The site on this bacterial single-stranded DNA-binding protein posed a problem of mixed chemistry. Two strands and a glycine-rich turn offered a tyrosine, an isoleucine and exposed backbone, while the neighboring helix carried a lysine and two glutamates. Covering nonpolar surface is generally favorable, but polar groups stripped of water need new partners. The binder was a 118-residue nanobody with three binding loops, CDR1 to CDR3. All structures and binding outcomes here were computed predictions rather than measurements.

Target sequence: MAGINKAILIGYLGADPEIRYTGSGMAVANFRIATTENWTNKNGERETRTEWHRIVAFGKLAEICGEYLHKGKQVYVEGRIQNRTWEDKDGNKRYITEIVATTLKMLGAPPSGGEAKELTVSPDEAIPPEEDDIPF

Starting binder: EVQLLESGGGEVQPGGSLRLSCAASGFTFSDYPMHWYRQAPGKQREWVSTINSRGNTYYAESVKGRFTISRDNAKNTLYLQMSSLRAEDTAVYYCARPDWGSSYSEVWGQGTLVTVKP

Predicted complex (target, then binder):
């Protein structure tokens, strides 16, 4: 193993996940979570900074996202950092950083009567996407 | 214990319609997304359509606009309404429940044959 690539985040969804399926039937979920930092500046004033993180999930984990996540839900996410570059129609380089989720836990109270709906899936169940099936 | 039983297959002319059903038992049907897959002779099994527990539907590009997936949670039944059928739709159609969470076994039905005669 030549290194470690891991991100660990706890944050709140800004909107419901977007769900789609690849040609092979693999689920893909896309959503963003917000993390917030607070500090006291040199004038003694409280400051707040919110950072948005793009999360992508595949397979079983993506289906769980589509079933149980919604705007405002707090989640714990582990994943790997994936940087992508591409060129848009105008020839401009576009850079995107995503967290490919391998572990997701829902934080807070579960929906009524839905214990089976709160399952944590293992990283071994994440399947890397085929390039042709995921236009980002 | 978990069982899926497809029905409704048969022979049909091009342009025709069929409705497939999948009776589910042995699990809480309303809690799961459900899938249709198909396998043509000599081909790999391919995904056709999915309906999740919230009722959102998803389709393979080759069937969009022609097939409609639906579910009746009171009857534990998954449906696939197929219309404008073509020869390339000839296949054995399977319903499936995904393997996640508290169960490690994938569940597939026995399949139902759809033949679109030229």
């Amino acid at each position: 193993m030549a290194g470690i690539n891991k991100a660990i985040l706890i944050g709140y969804l800004g909107a419901d996940p977007e769900i789609r399926y690849t040609g092979s039937g693999m689920a893909v979920a896309n959503f963003r979570i917000a993390t917030t930092e607070n500090w006291t500046n040199k004038n003694g004033e409280r400051e707040t900074r919110t950072e948005w993180h793009r999360i992508v999930a595949f397979g079983k984990l993506a289906e769980i996202c589509g079933e149980y996540l919604h705007k405002g839900k707090q989640v714990y996410v582990e994943g790997r950092i994936q940087n992508r570059t591409w060129e848009d129609k105008d020839g401009n380089k576009r850079y995107i950083t995503e967290i490919v989720a391998t572990t997701l836990k829902m934080l807070g109270a579960p929906p009524s009567g839905g214990e089976a709906k709160e399952l944590t899936v293992s990283p071994d169940e994440a399947i890397p996407p085929e390039e042709d099936d995921i236009p980002f | 214990e978990v069982q899926l039983l497809e029905s409704g297959g048969g022979e049909v002319q091009p342009g025709g319609s069929l409705r497939l059903s999948c009776a589910a038992s042995g699990f809480t049907f309303s809690d799961y997304p459900m899938h249709w897959y198909r396998q043509a002779p000599g081909k790999q099994r391919e995904w056709v359509s999915t309906i999740n527990s919230r009722g959102n539907t998803y389709y393979a590009e080759s069937v969009k606009g022609r097939f409609t997936i639906s579910r009746d949670n009171a009857k534990n039944t998954l449906y696939l309404q197929m219309s404008s059928l073509r020869a390339e739709d000839t296949a054995v159609y399977y319903c499936a429940r995904p393997d996640w969470g508290s169960s490690y076994s994938e569940v597939w039905g026995q399949g139902t044959l759809v033949t679109v005669k030229p």

Numbering ran sequentially along each chain, without an antibody numbering scheme. All mutations were in the binder, and the starting design served as the first running best.

## Design 1: positions 99 and 100

D99→T with W100→F was expected to weaken the complex greatly. In the binder's CDR3, D99 had made a backbone hydrogen bond to target K60, and W100 had rested against target K60, E63, I64 and E67. Phenylalanine offered less surface to cover that helix, but the variant could not be placed reliably, so the cause stayed uncertain. Neither mutation was kept.

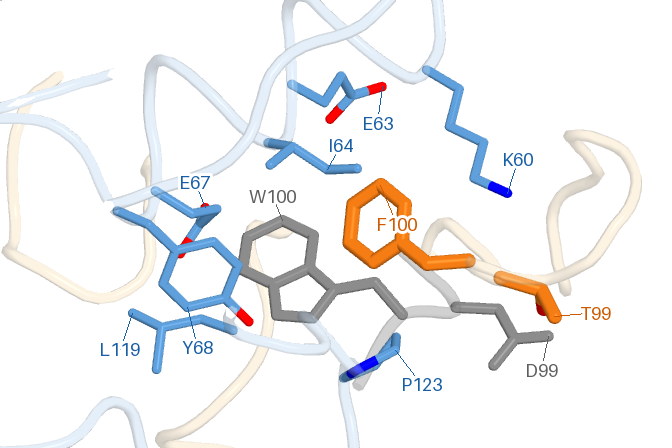
W100→F and D99→T near target K60, E63, I64 and E67, with old side chains gray, new ones orange and target residues blue. Dashes in these pictures mark polar contacts in a single prediction; the text follows the consensus of the predictions, so the two can differ.

## Design 2: positions 33, 53 and 58

P33→F, S53→H and Y58→F strongly disfavored predicted binding and were discarded. Binder P33 had touched target E67, binder S53 had hydrogen-bonded to it, and binder Y58 had lain along target I19, R20 and Y21. No dependable pose emerged. Two bulkier side chains may have crowded the glutamate.

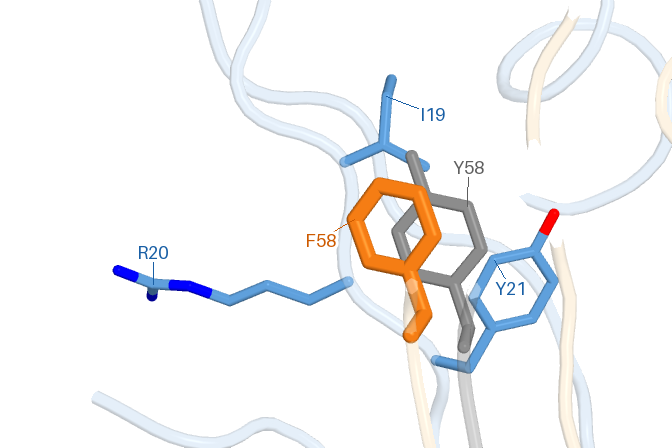
Y58→F beside target I19, R20 and Y21.

## Design 3: positions 98, 100 and 102

P98→R, W100→Y and S102→P likely disfavored complex formation, by a large computed margin. Binder P98 had only grazed target E63, and binder S102 had lacked a steady partner. Losing tryptophan's packing or stiffening CDR3 with proline might have been responsible, though there was no trustworthy pose to check. The running best stayed unchanged.

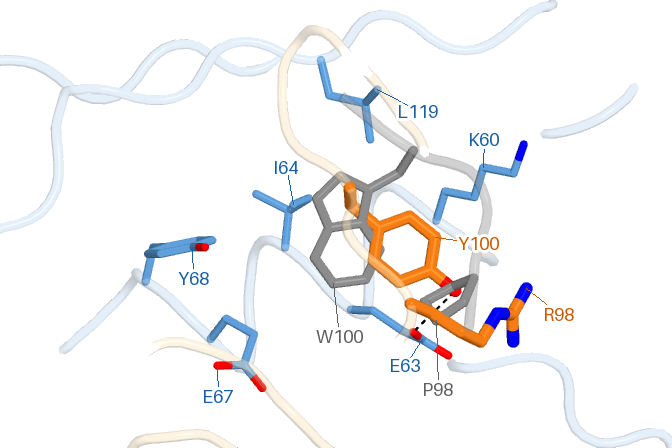
W100→Y and P98→R near target K60, E63, I64 and E67.

## Design 4: positions 58 and 99

Y58→I with D99→L amounted to a large downgrade to predicted binding and was dropped. The variant's placement was unresolved. A branched side chain had replaced the flat ring against target I19 through Y21, and a nonpolar one had replaced the acid near target K60; either could have spoiled the fit.

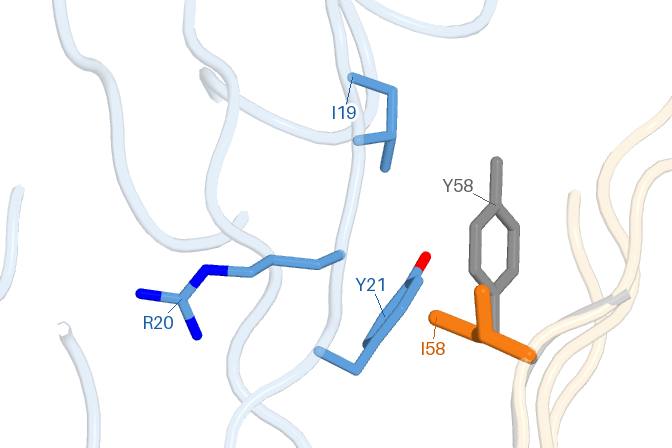
Y58→I, laid onto the earlier pose, beside target I19, R20 and Y21.

## Design 5: positions 33, 50 and 99

P33→R, T50→K and D99→H were expected to weaken the complex severely. The old residues had contacted target E67, Y21 and K60, respectively. Positive charge might seem suited to a site bearing glutamates, but long side chains also need room, and lysine is costly to bury. No reliable pose was found, and the starting design remained the running best.

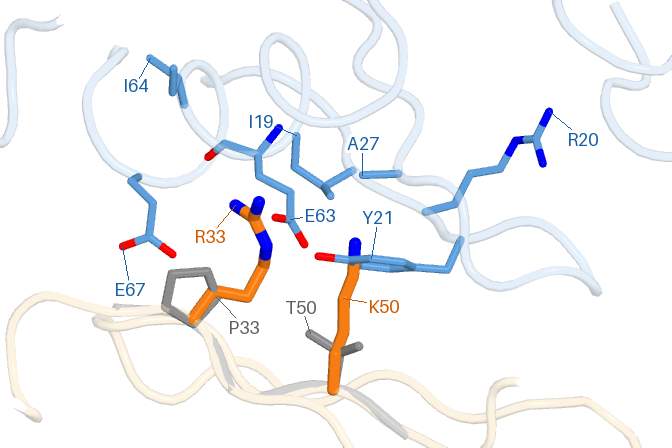
P33→R and T50→K, laid onto the earlier pose, near target Y21, E63 and E67.

## Design 6: positions 98 and 106

P98→R and E106→F within CDR3 strongly favored predicted binding. Where proline had scarcely reached target E63, binder R98 formed a salt bridge with it and hydrogen-bonded to the backbone of target G25. Binder F106 settled against target Y21 and G25, whereas the glutamate had made no steady contact. Glycine leaves its backbone accessible, which plausibly suited a flat ring.

The pose also shifted. Binder H35 traded its hydrogen bond to target E63 for packing against target Y21, and the binder's framework Y37 reached target T22 and G23. Binder W47 and R54 lost contacts with target G25 and L69, respectively. The gain could not be divided between the mutations, and both entered the running best.

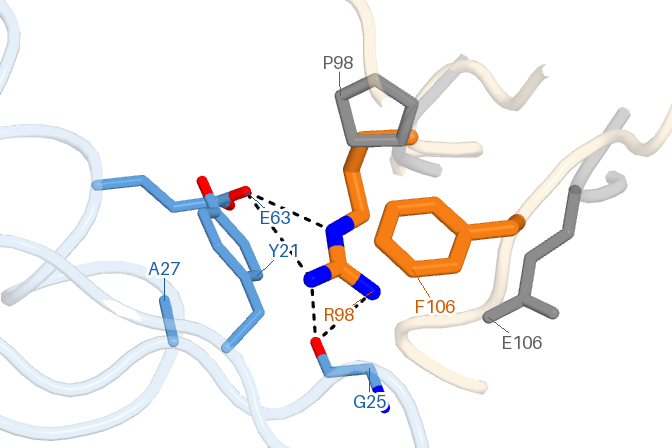
P98→R and E106→F near target Y21, G25 and E63, with the old binder laid onto the new pose.

## Design 7: positions 33, 101 and 102

P33→F, G101→P and S102→D were predicted to disfavor complex formation heavily, and none was retained. Binder P33 had only brushed target E67, and the other two had no steady contacts, so lost interactions explained little. The new pose was uncertain; proline may have blocked a loop shape that glycine allowed.

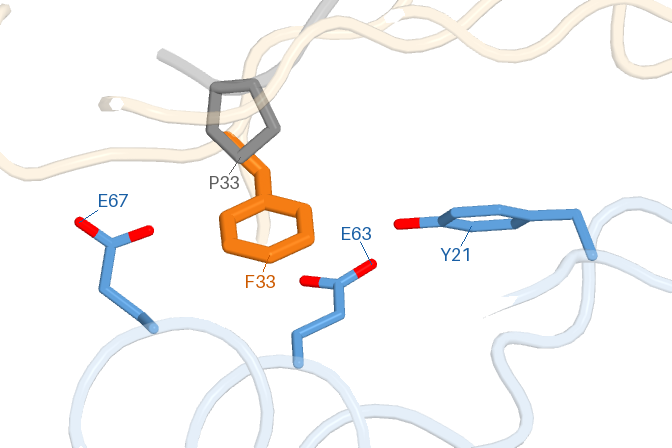
P33→F near target Y21, E63 and E67.

## Design 8: positions 33, 58 and 100

P33→F, Y58→F and W100→N were an upgrade to predicted binding. Binder F33 lay against target E63 and E67, while binder F58, lacking tyrosine's hydroxyl, kept target I19 and added G66. Binder N100 made no steady contact where tryptophan had covered target K60 and E63. Binder N52 and S53 also lost contacts with target E67, as did binder Y104 with target G59.

The new packing presumably outweighed these losses, and all three mutations were carried forward. Both phenylalanines had appeared in design 2, a reminder that a combination's outcome need not apply to each member.

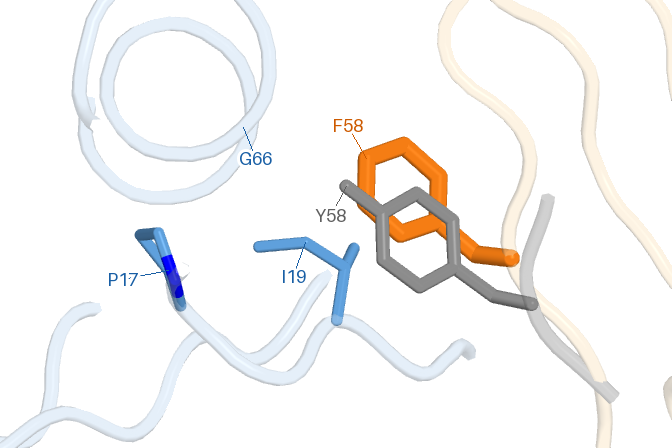
Y58→F beside target P17, I19 and G66.

## Design 9: positions 33 and 106

F33→P with F106→I was expected to weaken the complex greatly. Proline barely reached target E63, and isoleucine only skimmed target S24 and G25, where both rings had made packing contacts. The pose shifted and gained some contacts, including a hydrogen bond from binder N56 to the backbone of target G66, but these apparently did not compensate. The running best stood.

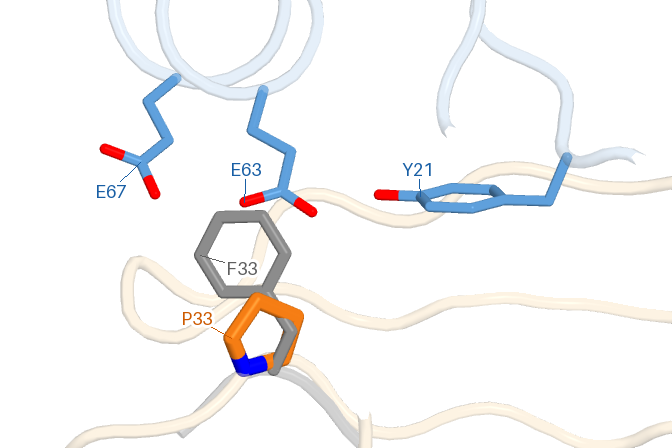
F33→P near target Y21, E63 and E67.

## Design 10: positions 33, 98 and 104

F33→A, R98→I and Y104→N favored predicted binding, although each position gave up contacts. Binder A33 no longer touched the helix steadily, and binder N104 lost tyrosine's contact with target M26. Binder I98 rested on target G25 without arginine's salt bridge or hydrogen bond.

The gains appeared at the unchanged binder N100, which now hydrogen-bonded to the backbones of target G25 and A27 and packed against G59. It also engaged target K60 and E63. Smaller neighbors may have let its amide settle between turn and helix. All three mutations joined the running best.

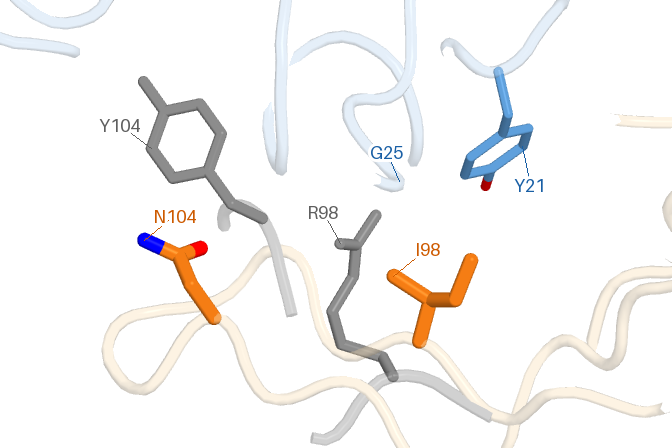
R98→I and Y104→N near target Y21 and G25, with the old binder laid onto the new pose.

## Design 11: positions 35, 52 and 58

H35→I, N52→R and F58→M likely disfavored complex formation, with a large predicted loss, and were set aside. They removed the rings against target Y21 and I19, along with the short amide bonded to the backbone of target G66. Without a credible pose, the new contacts remained unknown.

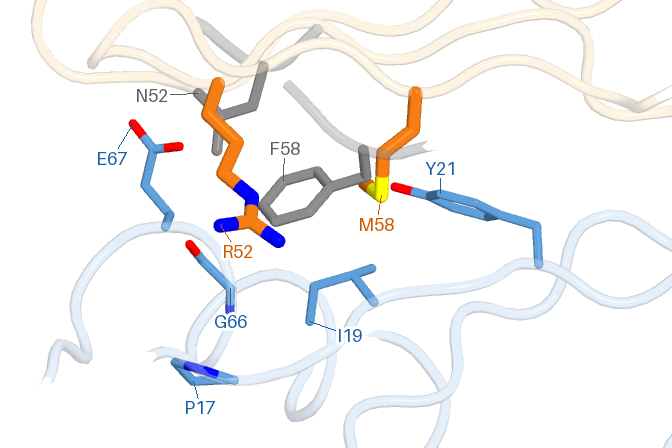
N52→R and F58→M near target I19, Y21, G66 and E67.

## Design 12: positions 35 and 106

H35→F with F106→T was a steep downgrade to modelled binding and was not kept. Binder F35 still met target Y21, but binder T106 lost the ring's contacts with target S24 and G25. Binder N52 also lost its bond to target G66, while binder R54 gained a salt bridge with target E67. Uncovering the turn was a plausible cause, though not an isolated one.

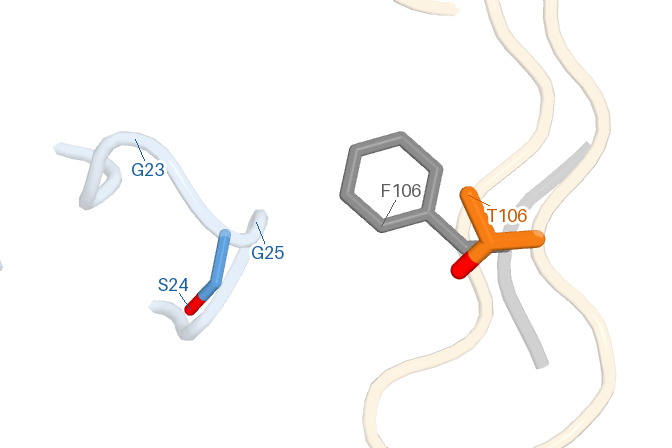
F106→T beside target G23, S24 and G25.

## Design 13: positions 56 and 58

N56→T with F58→L was expected to weaken the complex sharply. Binder N56 had made only glancing contact with target G66 and E67, whereas binder F58 had packed against target I19 and G66. No reliable pose resulted, perhaps because leucine preserved the ring's nonpolar character without its shape. Both mutations were dropped.

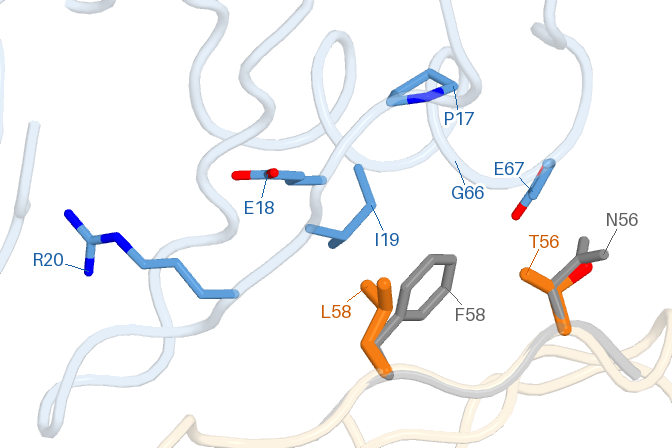
F58→L and N56→T, laid onto the earlier pose, near target I19, G66 and E67.

## Design 14: positions 56, 100 and 101

N56→G, N100→D and G101→L strongly disfavored predicted binding and were discarded. Binder L101 reached target G59 and E63, but binder G56 and D100 made no steady contacts. Although similar to asparagine in size, charged aspartate cannot donate side-chain hydrogen bonds and may have been repelled by target E63, which could explain the vanished network.

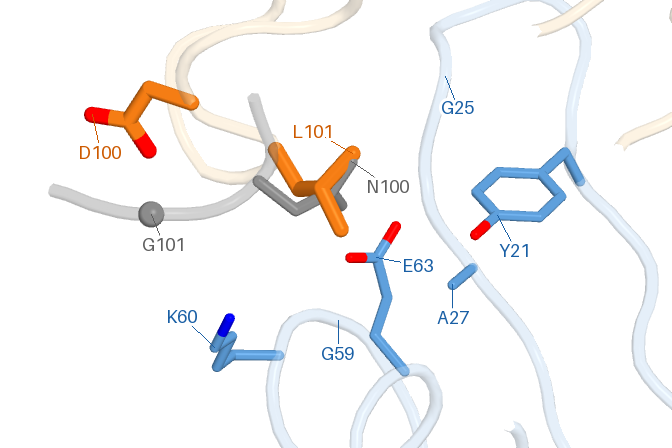
N100→D and G101→L near target G25, A27, G59 and E63, with the old binder laid onto the new pose.

## Design 15: positions 35, 52 and 106

H35→L, N52→D and F106→T were computed to make complex formation much less favorable. The old residues had held target Y21, the G66 backbone and the S24–G25 turn, respectively. Disturbing all three may have left too little support, but the variant's placement was too uncertain to tell. The running best was retained.

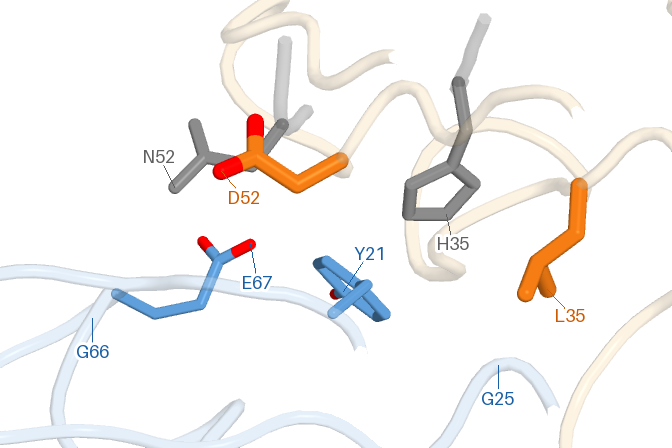
N52→D and H35→L near target Y21, G25, G66 and E67.

## Design 16: positions 98 and 100

I98→R with N100→Y was a downgrade to predicted binding. Binder R98 regained its salt bridge with target E63 and its bond to the G25 backbone, but binder Y100 found no steady partner, and binder F106 lost target S24. The salt bridge apparently did not repay the loss of asparagine's network. Neither mutation was carried forward.

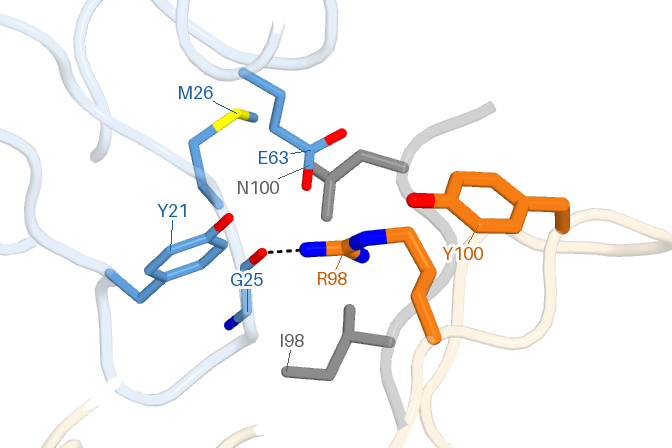
N100→Y and I98→R near target Y21, G25 and E63, with the old binder laid onto the new pose.

## Design 17: positions 56, 100 and 106

N56→D, N100→Y and F106→M were expected to weaken the complex greatly and were not kept. This time binder Y100 bonded to the backbones of target G25 and A27, but it lacked asparagine's hydrogen bonds with target K60 and E63. Binder M106 kept target G25 but not S24, and binder N52 lost its bond to target G66. Binder D56, still scarcely in contact, put an acid near target E67. Any of these could have contributed.

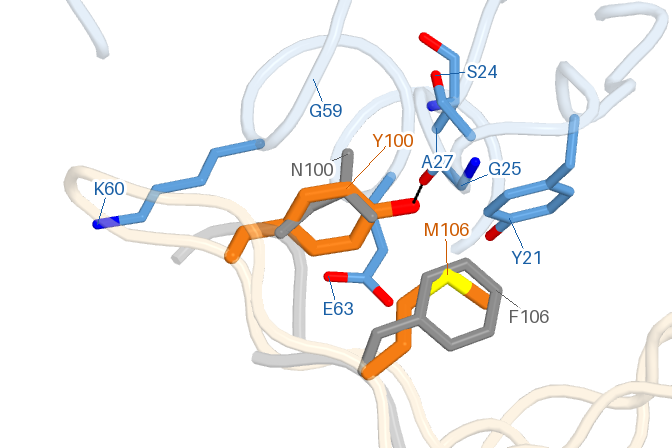
N100→Y and F106→M near target S24, G25, A27, K60 and E63.

## The final binder and its site

Design 10 was the best overall, with far better predicted binding than the start and a confidently modelled interface. Its net mutations were P33→A, Y58→F, P98→I, W100→N, Y104→N and E106→F.

Final binder: EVQLLESGGGEVQPGGSLRLSCAASGFTFSDYAMHWYRQAPGKQREWVSTINSRGNTFYAESVKGRFTISRDNAKNTLYLQMSSLRAEDTAVYYCARIDNGSSNSFVWGQGTLVTVKP

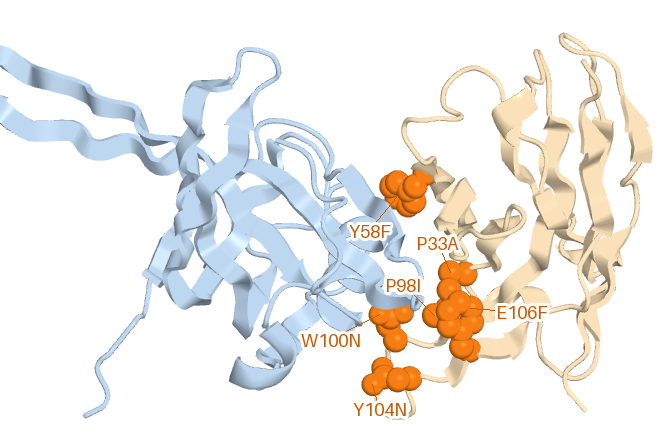
The whole final complex, with the target pale blue, the binder pale orange and side chains that differ from the start as orange spheres.

The predictions favored a binder that laid rings against the target's strand and turn: F58 on target I19 and nearby G66, F106 on target S24 and G25, and H35 and W47, helped by T50, around target Y21. They also favored hydrogen bonds to exposed backbone, from binder Y37 to target T22, N52 to target G66, R54 to target E67, and the small neutral amide of N100 to target G25 and A27. A small residue at binder position 33 and a nonpolar one at 98 suited this arrangement, which needed no salt bridge to target E63.

Because no mutation was tested alone, the cautions applied to combinations. The predictions disfavored every design that put a nonaromatic side chain at binder position 58, replaced F106 or N100 once present, or changed H35, N52, N56, D99 or G101. Overall, they favored keeping flat rings on the strand and turn and neutral donors near the target's backbone, while avoiding new acids beside its glutamates and new prolines in CDR3.